Researcher: The target is a phosphotransferase system EIIB component type 2/3 domain-containing protein from Lactobacillaceae.

Target sequence: MLKIVVACGSGIATSETVVGSIKTFLEKHSVTGIDVEATDFKQLSSVLANYDVYVWLAKPTPEIQEICEKEGIPDVNGVDILTGAKGDDTYLDLVNALMKLRNAS

Starting minibinder: MKSKKEREEEEKELLSEVTKIFEDLKRKFEEEGKLTDLVKKNFERFFEAAKKGKAKKAYIAAGILRMYVDEFPDKFDRAFDLFDEFLN

Predicted complex (target, then binder):
């Protein structure tokens, strides 16, 4: 089971919108075994190590980048997912991260 | 510095090479009786995207397919090595 966390400084509601979009994409393509959660940005640094992928809505801070690097957590730009600007093409980086994680072990 | 025309030709050559690999993969999945509806659907999505020159969409279909299957890892690795040369 891979776990994706979405976090945004604008509040949990925006993160939940992105969670919903990711879930819809995964369901559309019949991808299973992936859990998607939103978290409060204030809690992100304390919980991030429990996840496999970080989807961000603002460029990661140096602190968050350091955790991702240390824990082997790919960070994926979620801004286009929120806006829907590129359709399925917005998910290219997410698919790359998930495929590599699923096939790495 | 490469022109727009040169970059488009290189992408077409890339997609052609990857398409040959996926044609071989689909045949091998058929021969082994492993071309399930889900696997077949993702091969079809890949070929449709590649035919239209949509490299990002072809990558997504290929990546989703790779998540479902363990067969022929060397051929999949070759395909993704080619993709990685030309996608951001």
């Amino acid at each position: 089971m891979l776990k994706i966390v979405v976090a945004c400084g604008s509040g949990i509601a925006t993160s939940e919108t992105v969670v919903g979009s990711i879930k819809t994409f995964l369901e559309k393509h019949s991808v299973t075994g992936i859990d998607v959660e939103a978290t409060d940005f204030k809690q992100l640094s304390s919980v991030l190590a429990n996840y496999d992928v970080y989807v961000w809505l603002a460029k990661p801070t140096p602190e968050i980048q350091e955790i991702c690097e240390k824990e082997g957590i790919p960070d994926v730009n979620g801004v286009d997912i929120l806006t829907g600007a590129k359709g399925d093409d917005t998910y290219l980086d997410l698919v790359n991260a998930l495929m590599k994680l699923r096939n790495a072990s | 510095m490469k022109s727009k025309k040169e970059r488009e030709e290189e992408e077409k050559e890339l997609l052609s090479e990857v398409t040959k690999i996926f044609e071989d993969l689909k045949r091998k999945f058929e021969e082994e009786g492993k071309l399930t509806d889900l696997v077949k659907k993702n091969f079809e999505r890949f070929f449709e995207a590649a035919k239209k020159g949509k490299a990002k969409k072809a990558y997504i279909a290929a990546g989703i397919l790779r998540m479902y299957v363990d067969e022929f890892p060397d051929k999949f690795d070759r395909a993704f090595d080619l993709f990685d040369e030309f996608l951001n």

Modeller: All the structures and binding effects here come from computation, not measurement.

Researcher: After K57->I/F80->I, how well does the binder bind?

Modeller: Probably far less well. The mutations remove a salt bridge to target D89 and replace the ring resting on target M99. The variant has no reliable modelled placement, so its new contacts are unknown.

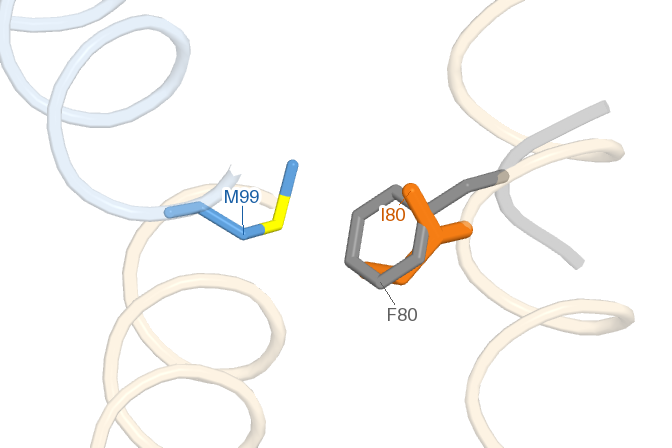
F80->I beside target M99, with the old side chain gray, the new one orange and target residues blue. Each close-up shows one of several predicted models, with close polar atoms joined by dashes; the description keeps to bonds found in a majority of the models.

Researcher: Would you expect K57->N/F80->D to help engagement?

Modeller: No, I expect it to hinder engagement severely. Asparagine has no charge to offer target D89, and aspartate is a poor partner for hydrophobic target M99. Either could matter, but again no trustworthy complex emerges.

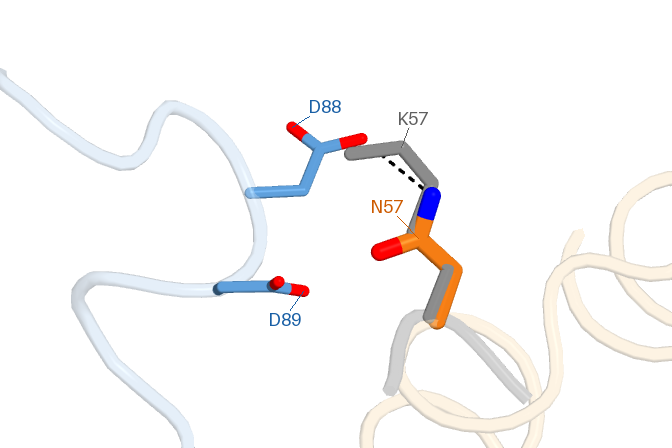
K57->N near target D88 and D89.

Researcher: Does Y68->R/F80->L gain or lose affinity?

Modeller: It loses predicted affinity. Arginine keeps the hydrogen bonds to the backbone of target H29 and S30 but leaves V31, which may prefer a hydrophobic neighbour. Leucine still meets target M99. Elsewhere, binder R45 loses its bond to target H29.

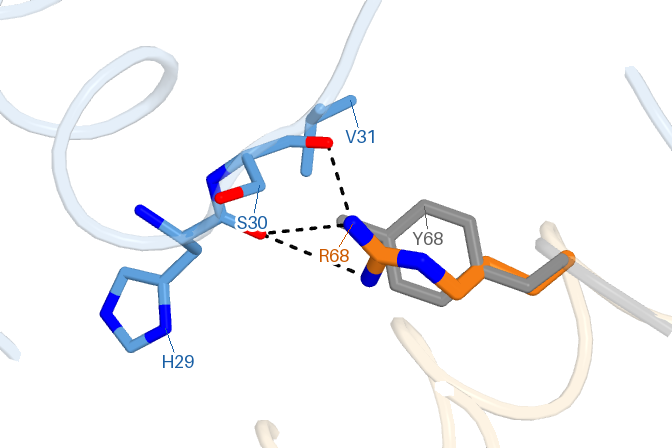
Y68->R with target H29, S30 and V31.

Researcher: Is N42->E/A61->H a gain or a loss for binding?

Modeller: A predicted gain, so it replaces the start as the working design. These positions, on binder helices 2 and 3, go from no steady contact to grazing target H29, while binder R45 loses its bond there. Such faint contacts don't explain the improvement.

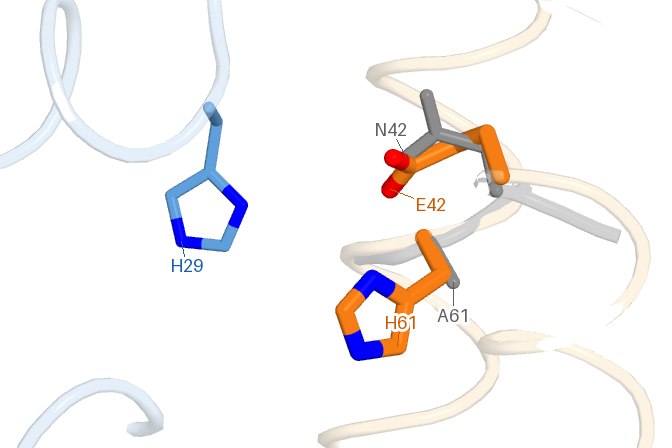
N42->E/A61->H around target H29.

Researcher: Would ordering K57->Y/G63->F/Y68->H/F80->H give me a better binder?

Modeller: No, a much worse one is predicted. Binder F63 lies against target V95, L98 and M99, and H80 bonds to target N96. However, the salt bridge to target D89 disappears, and binder R66 ends up near the similarly charged target R102. Those costs may outweigh the added packing.

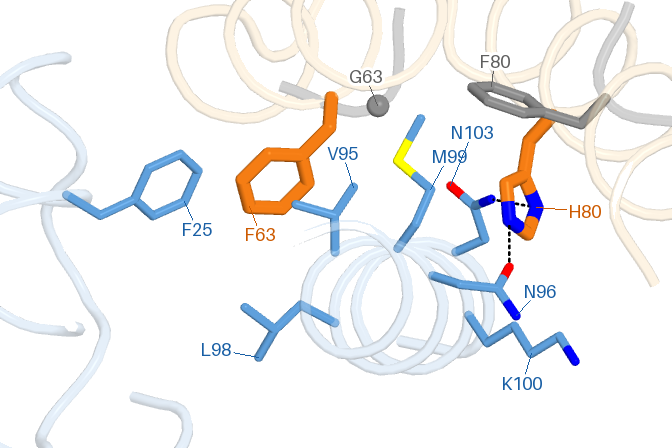
G63->F/F80->H among target F25, V95, N96, L98, M99, K100 and N103.

Researcher: Does K57->G/M67->L bind more strongly or more poorly than the working design?

Modeller: Far more poorly, by prediction. Leucine preserves methionine's contacts with target V31, L98, M99 and R102, whereas glycine gives up the salt bridge to target D89. Glycine may also loosen helix 3, though neither mutation is isolated.

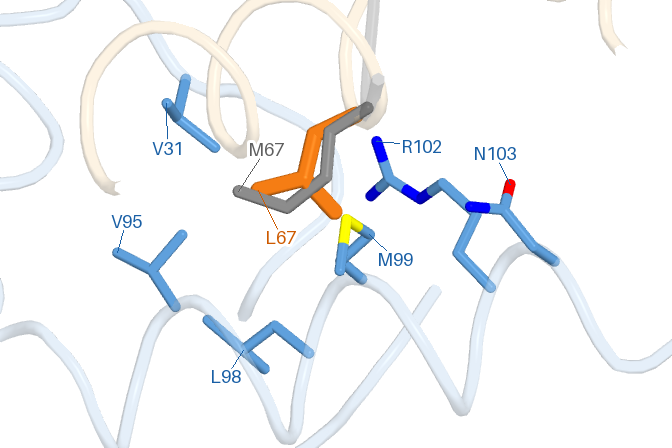
M67->L with target V31, V95, L98, M99, R102 and N103.

Researcher: How well does the binder do after G63->I alone?

Modeller: Much less well in the model. Where glycine only brushes target V95 and M99, isoleucine presses against both and N96. But binder K57 loses target D89, and binder Y59 loses target N96, suggesting that these surroundings accommodate the bulk poorly.

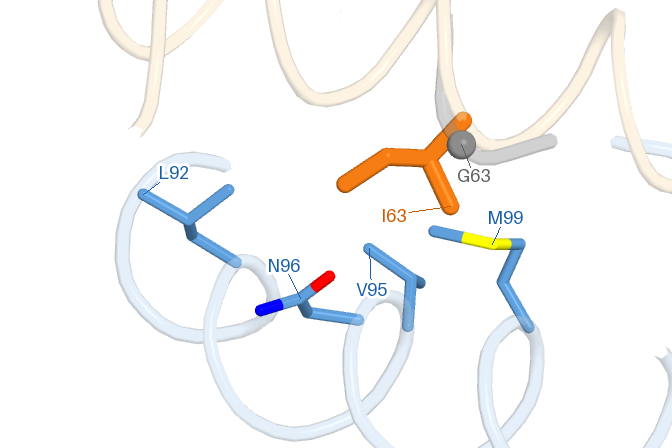
G63->I facing target L92, V95, N96 and M99.

Researcher: Should R66->V help the binder engage?

Modeller: No, it is expected to hinder engagement. Arginine reaches from helix 3 across target M99 and hydrogen-bonds to N103. Short, nonpolar valine keeps only the M99 contact, so reach and polarity seem useful here.

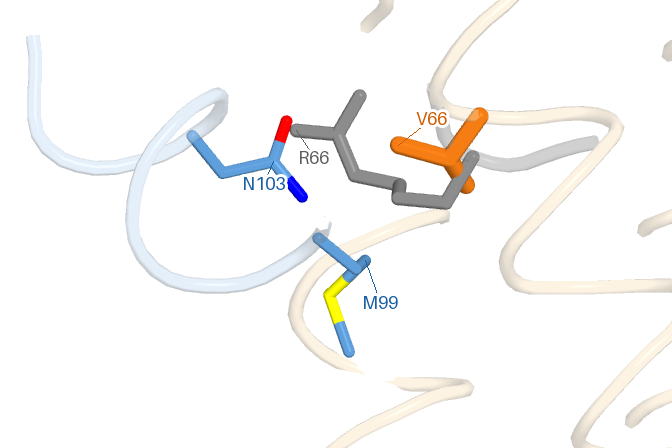
R66->V beside target M99 and N103.

Researcher: Tell me whether E42->D/R66->K gains or loses affinity.

Modeller: Computed affinity falls. Aspartate skims target H29 as glutamate does, and lysine retains target M99 and N103, losing just a backbone hydrogen bond to the latter. These small differences leave the cause unclear.

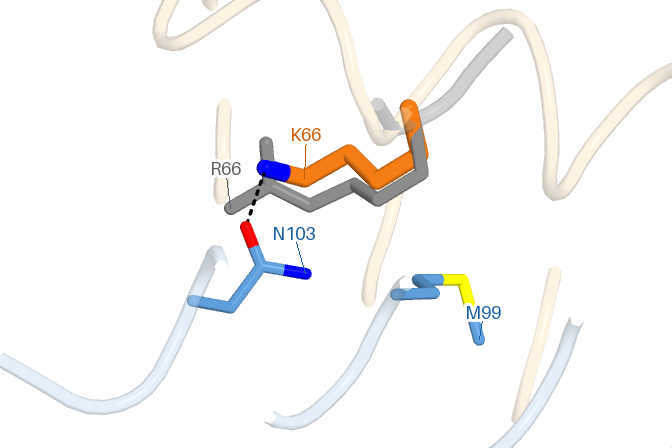
R66->K beside target M99 and N103.

Researcher: In your view, is L25->I a gain or a loss?

Modeller: A large predicted loss. Neither side chain at this helix 1 position steadily touches the target, so direct contacts can't explain it. Isoleucine's branching might disturb the binder's own packing, and binder K57 does switch from target D89 to D88.

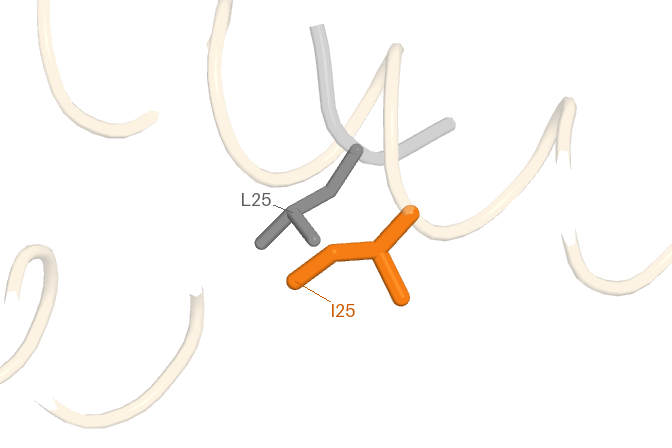
L25->I, with no target residue near enough to draw.

Researcher: Would K57->S/Y68->L give me a better binder than I have now?

Modeller: Yes, by prediction, and it becomes the working design. Serine replaces the salt bridge to target D89 with a hydrogen bond. Leucine trades a bond to the target H29 backbone for hydrophobic contact with V31, while binder E42 now bonds to H29. The credit can't be divided.

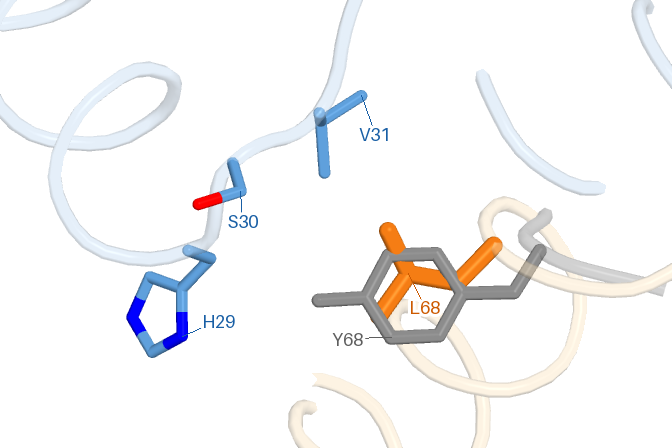
Y68->L with target H29, S30 and V31.

Researcher: Is binding weaker or stronger with E42->Q/M67->F?

Modeller: Much weaker, as modelled. Glutamine loses glutamate's hydrogen bond and packing with target H29. Phenylalanine reaches target L2 and I34 but abandons M99, so the new contacts apparently fail to replace the old ones.

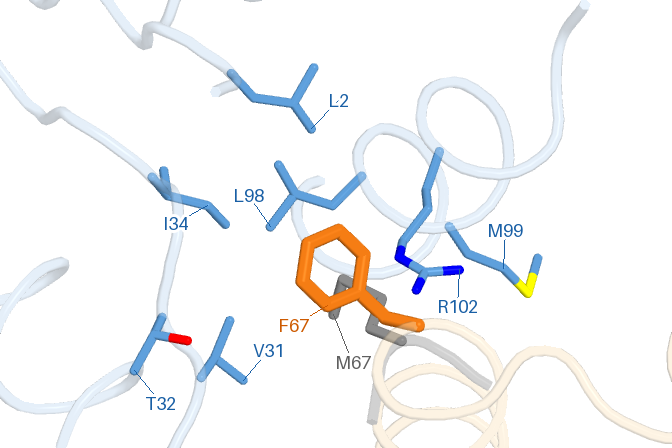
M67->F among target L2, V31, T32, I34, L98, M99 and R102.

Researcher: After I60->V/R66->H, how well does it bind?

Modeller: Probably less well than before. The smaller valine keeps target L92 but no longer reaches D89 or Y91. Histidine retains arginine's contacts with target M99 and N103, though it is shorter and mostly uncharged. Either mutation could be responsible.

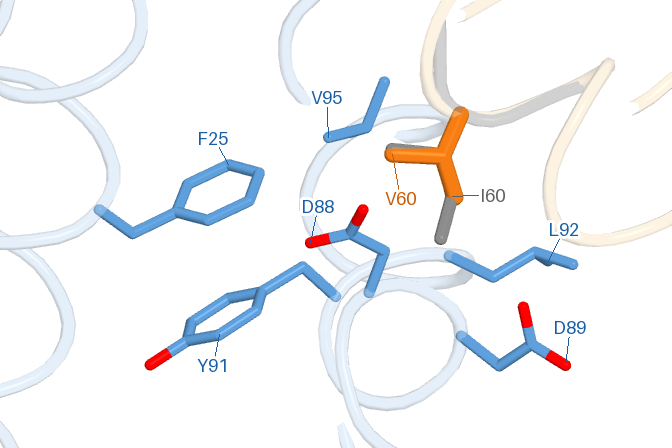
I60->V near target F25, D88, D89, Y91, L92 and V95.

Researcher: Would you expect I60->W/R66->Y to help?

Modeller: No, predicted engagement suffers badly. Large rings may not fit where isoleucine meets target D89, Y91 and L92 and arginine meets M99 and N103. Without a dependable structure, that remains conjecture.

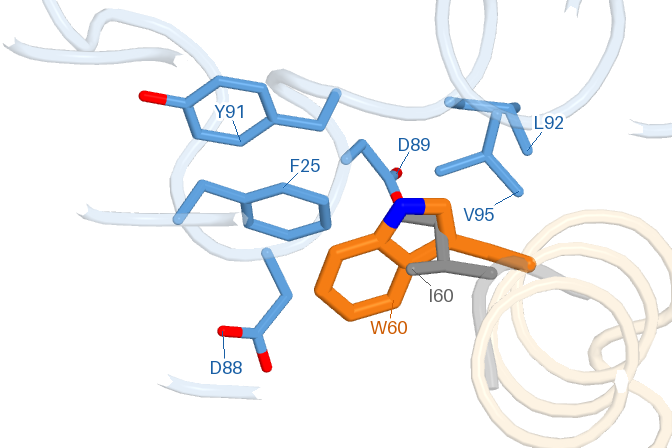
I60->W near target F25, D88, D89, Y91, L92 and V95.

Researcher: Does affinity rise or fall with R45->A/Y59->G?

Modeller: It is predicted to fall. Alanine loses arginine's hydrogen bond and packing with target H29. Glycine scarcely reaches target L92, whereas tyrosine covers L92 and bonds to N96. Stripping contacts from both patches plausibly accounts for it.

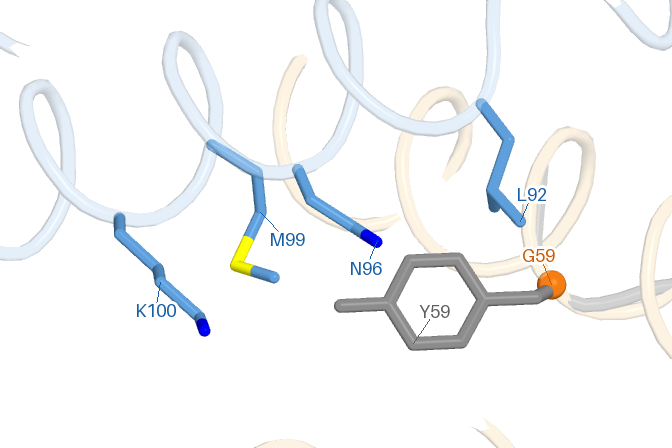
Y59->G with target L92, N96, M99 and K100.

Researcher: Is R45->Y/G63->Y/I64->T/R66->L a gain or a loss?

Modeller: A heavy computed loss, with no credible bound arrangement. The mutations replace the arginines bonding to target H29 and N103, add bulk near V95, and put a polar residue where isoleucine meets target F25. I can't single one out.

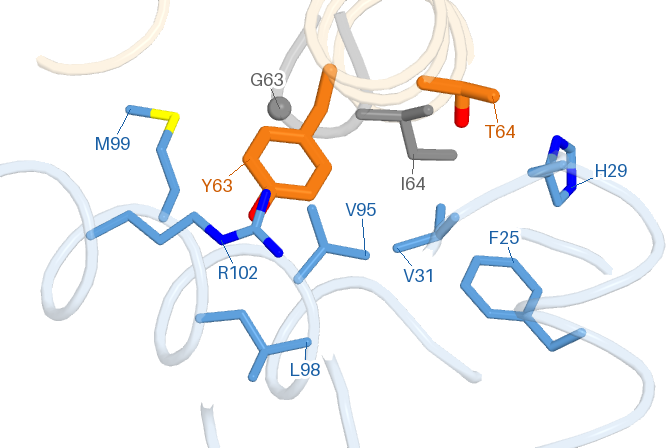
I64->T/G63->Y among target F25, H29, V31, V95, L98, M99 and R102.

Researcher: Would ordering L38->P get me a better binder?

Modeller: Yes, a better one is predicted, and it becomes the working design. Proline, on helix 2, touches target S30 just as leucine does. Binder I64 gains target V95 and binder L68 gains S30, so the rigid ring may subtly adjust how the helices sit.

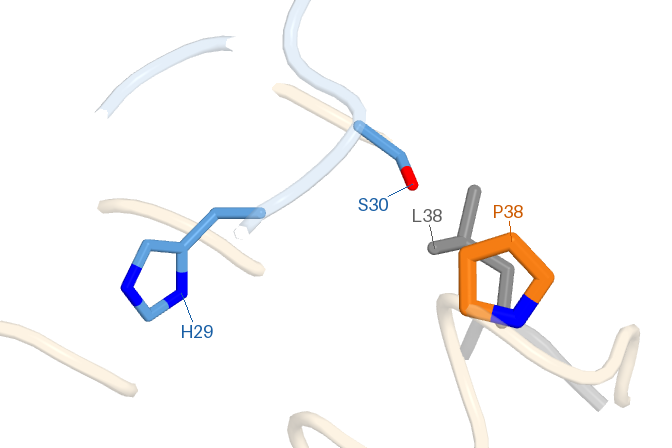
L38->P beside target H29 and S30.

Researcher: Does M1->S/I60->V/G63->I/M67->L bind more poorly or more strongly?

Modeller: More strongly, by prediction, and all four mutations are kept. Binder I63 settles against target V95, N96 and M99. Meanwhile V60 withdraws from target D89 and Y91, L67 releases target V31, and position 1 still makes no steady contact. Binder H61 gains a bond to target D88.

G63->I alone does very badly in the earlier background, so trimming its neighbours may make room for it. The working design has also changed in between, which leaves that an inference.

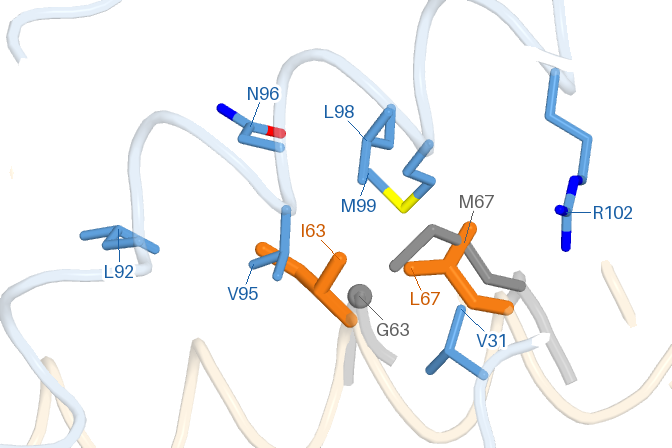
M67->L/G63->I with target V31, L92, V95, N96, L98, M99 and R102.

Researcher: Which design is best overall?

Modeller: That variant, which is predicted to bind far better than the start. It carries M1->S/L38->P/N42->E/K57->S/I60->V/A61->H/G63->I/M67->L/Y68->L.

Final sequence: SKSKKEREEEEKELLSEVTKIFEDLKRKFEEEGKLTDPVKKEFERFFEAAKKGKAKSAYVHAIILRLLVDEFPDKFDRAFDLFDEFLN

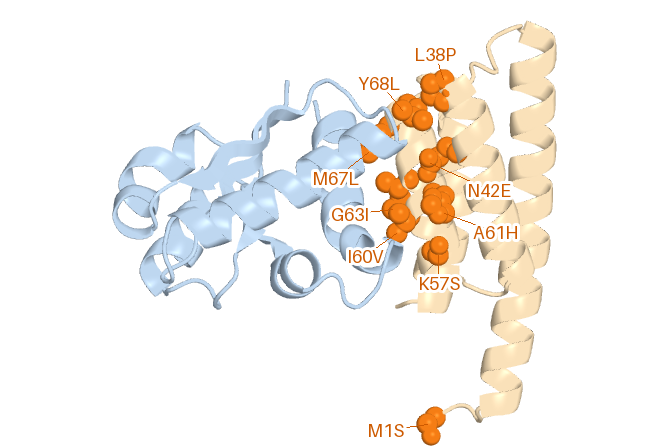
The final complex, with the target pale blue, the binder pale orange and side chains differing from the start as orange spheres.

Researcher: What does this target want from a binder?

Modeller: The predictions favor moderately sized hydrophobic side chains along binder helix 3: V60 against target L92, I63 against V95 and M99, I64 against F25 and H29, L67 against L98 and M99, and L68 against V31. Binder Y59 and F80 add aromatic cover for target L92 and M99, and binder P38 sits against target S30.

Around these, they favor hydrogen-bonding partners: binder E42 and R45 for target H29, S57 for D89, H61 for D88, and a long arginine at 66 for N103. A salt bridge to target D89 appears dispensable.

They disfavor variants with glycine at binder 57 or 59, aromatic rings at 60, 63 or 67, or replacements for F80, although that evidence comes from combined mutations. L25->I and R66->V each hurt alone. Isoleucine at 63 is favored only alongside changes that include V60 and L67, so those neighbours are best chosen together.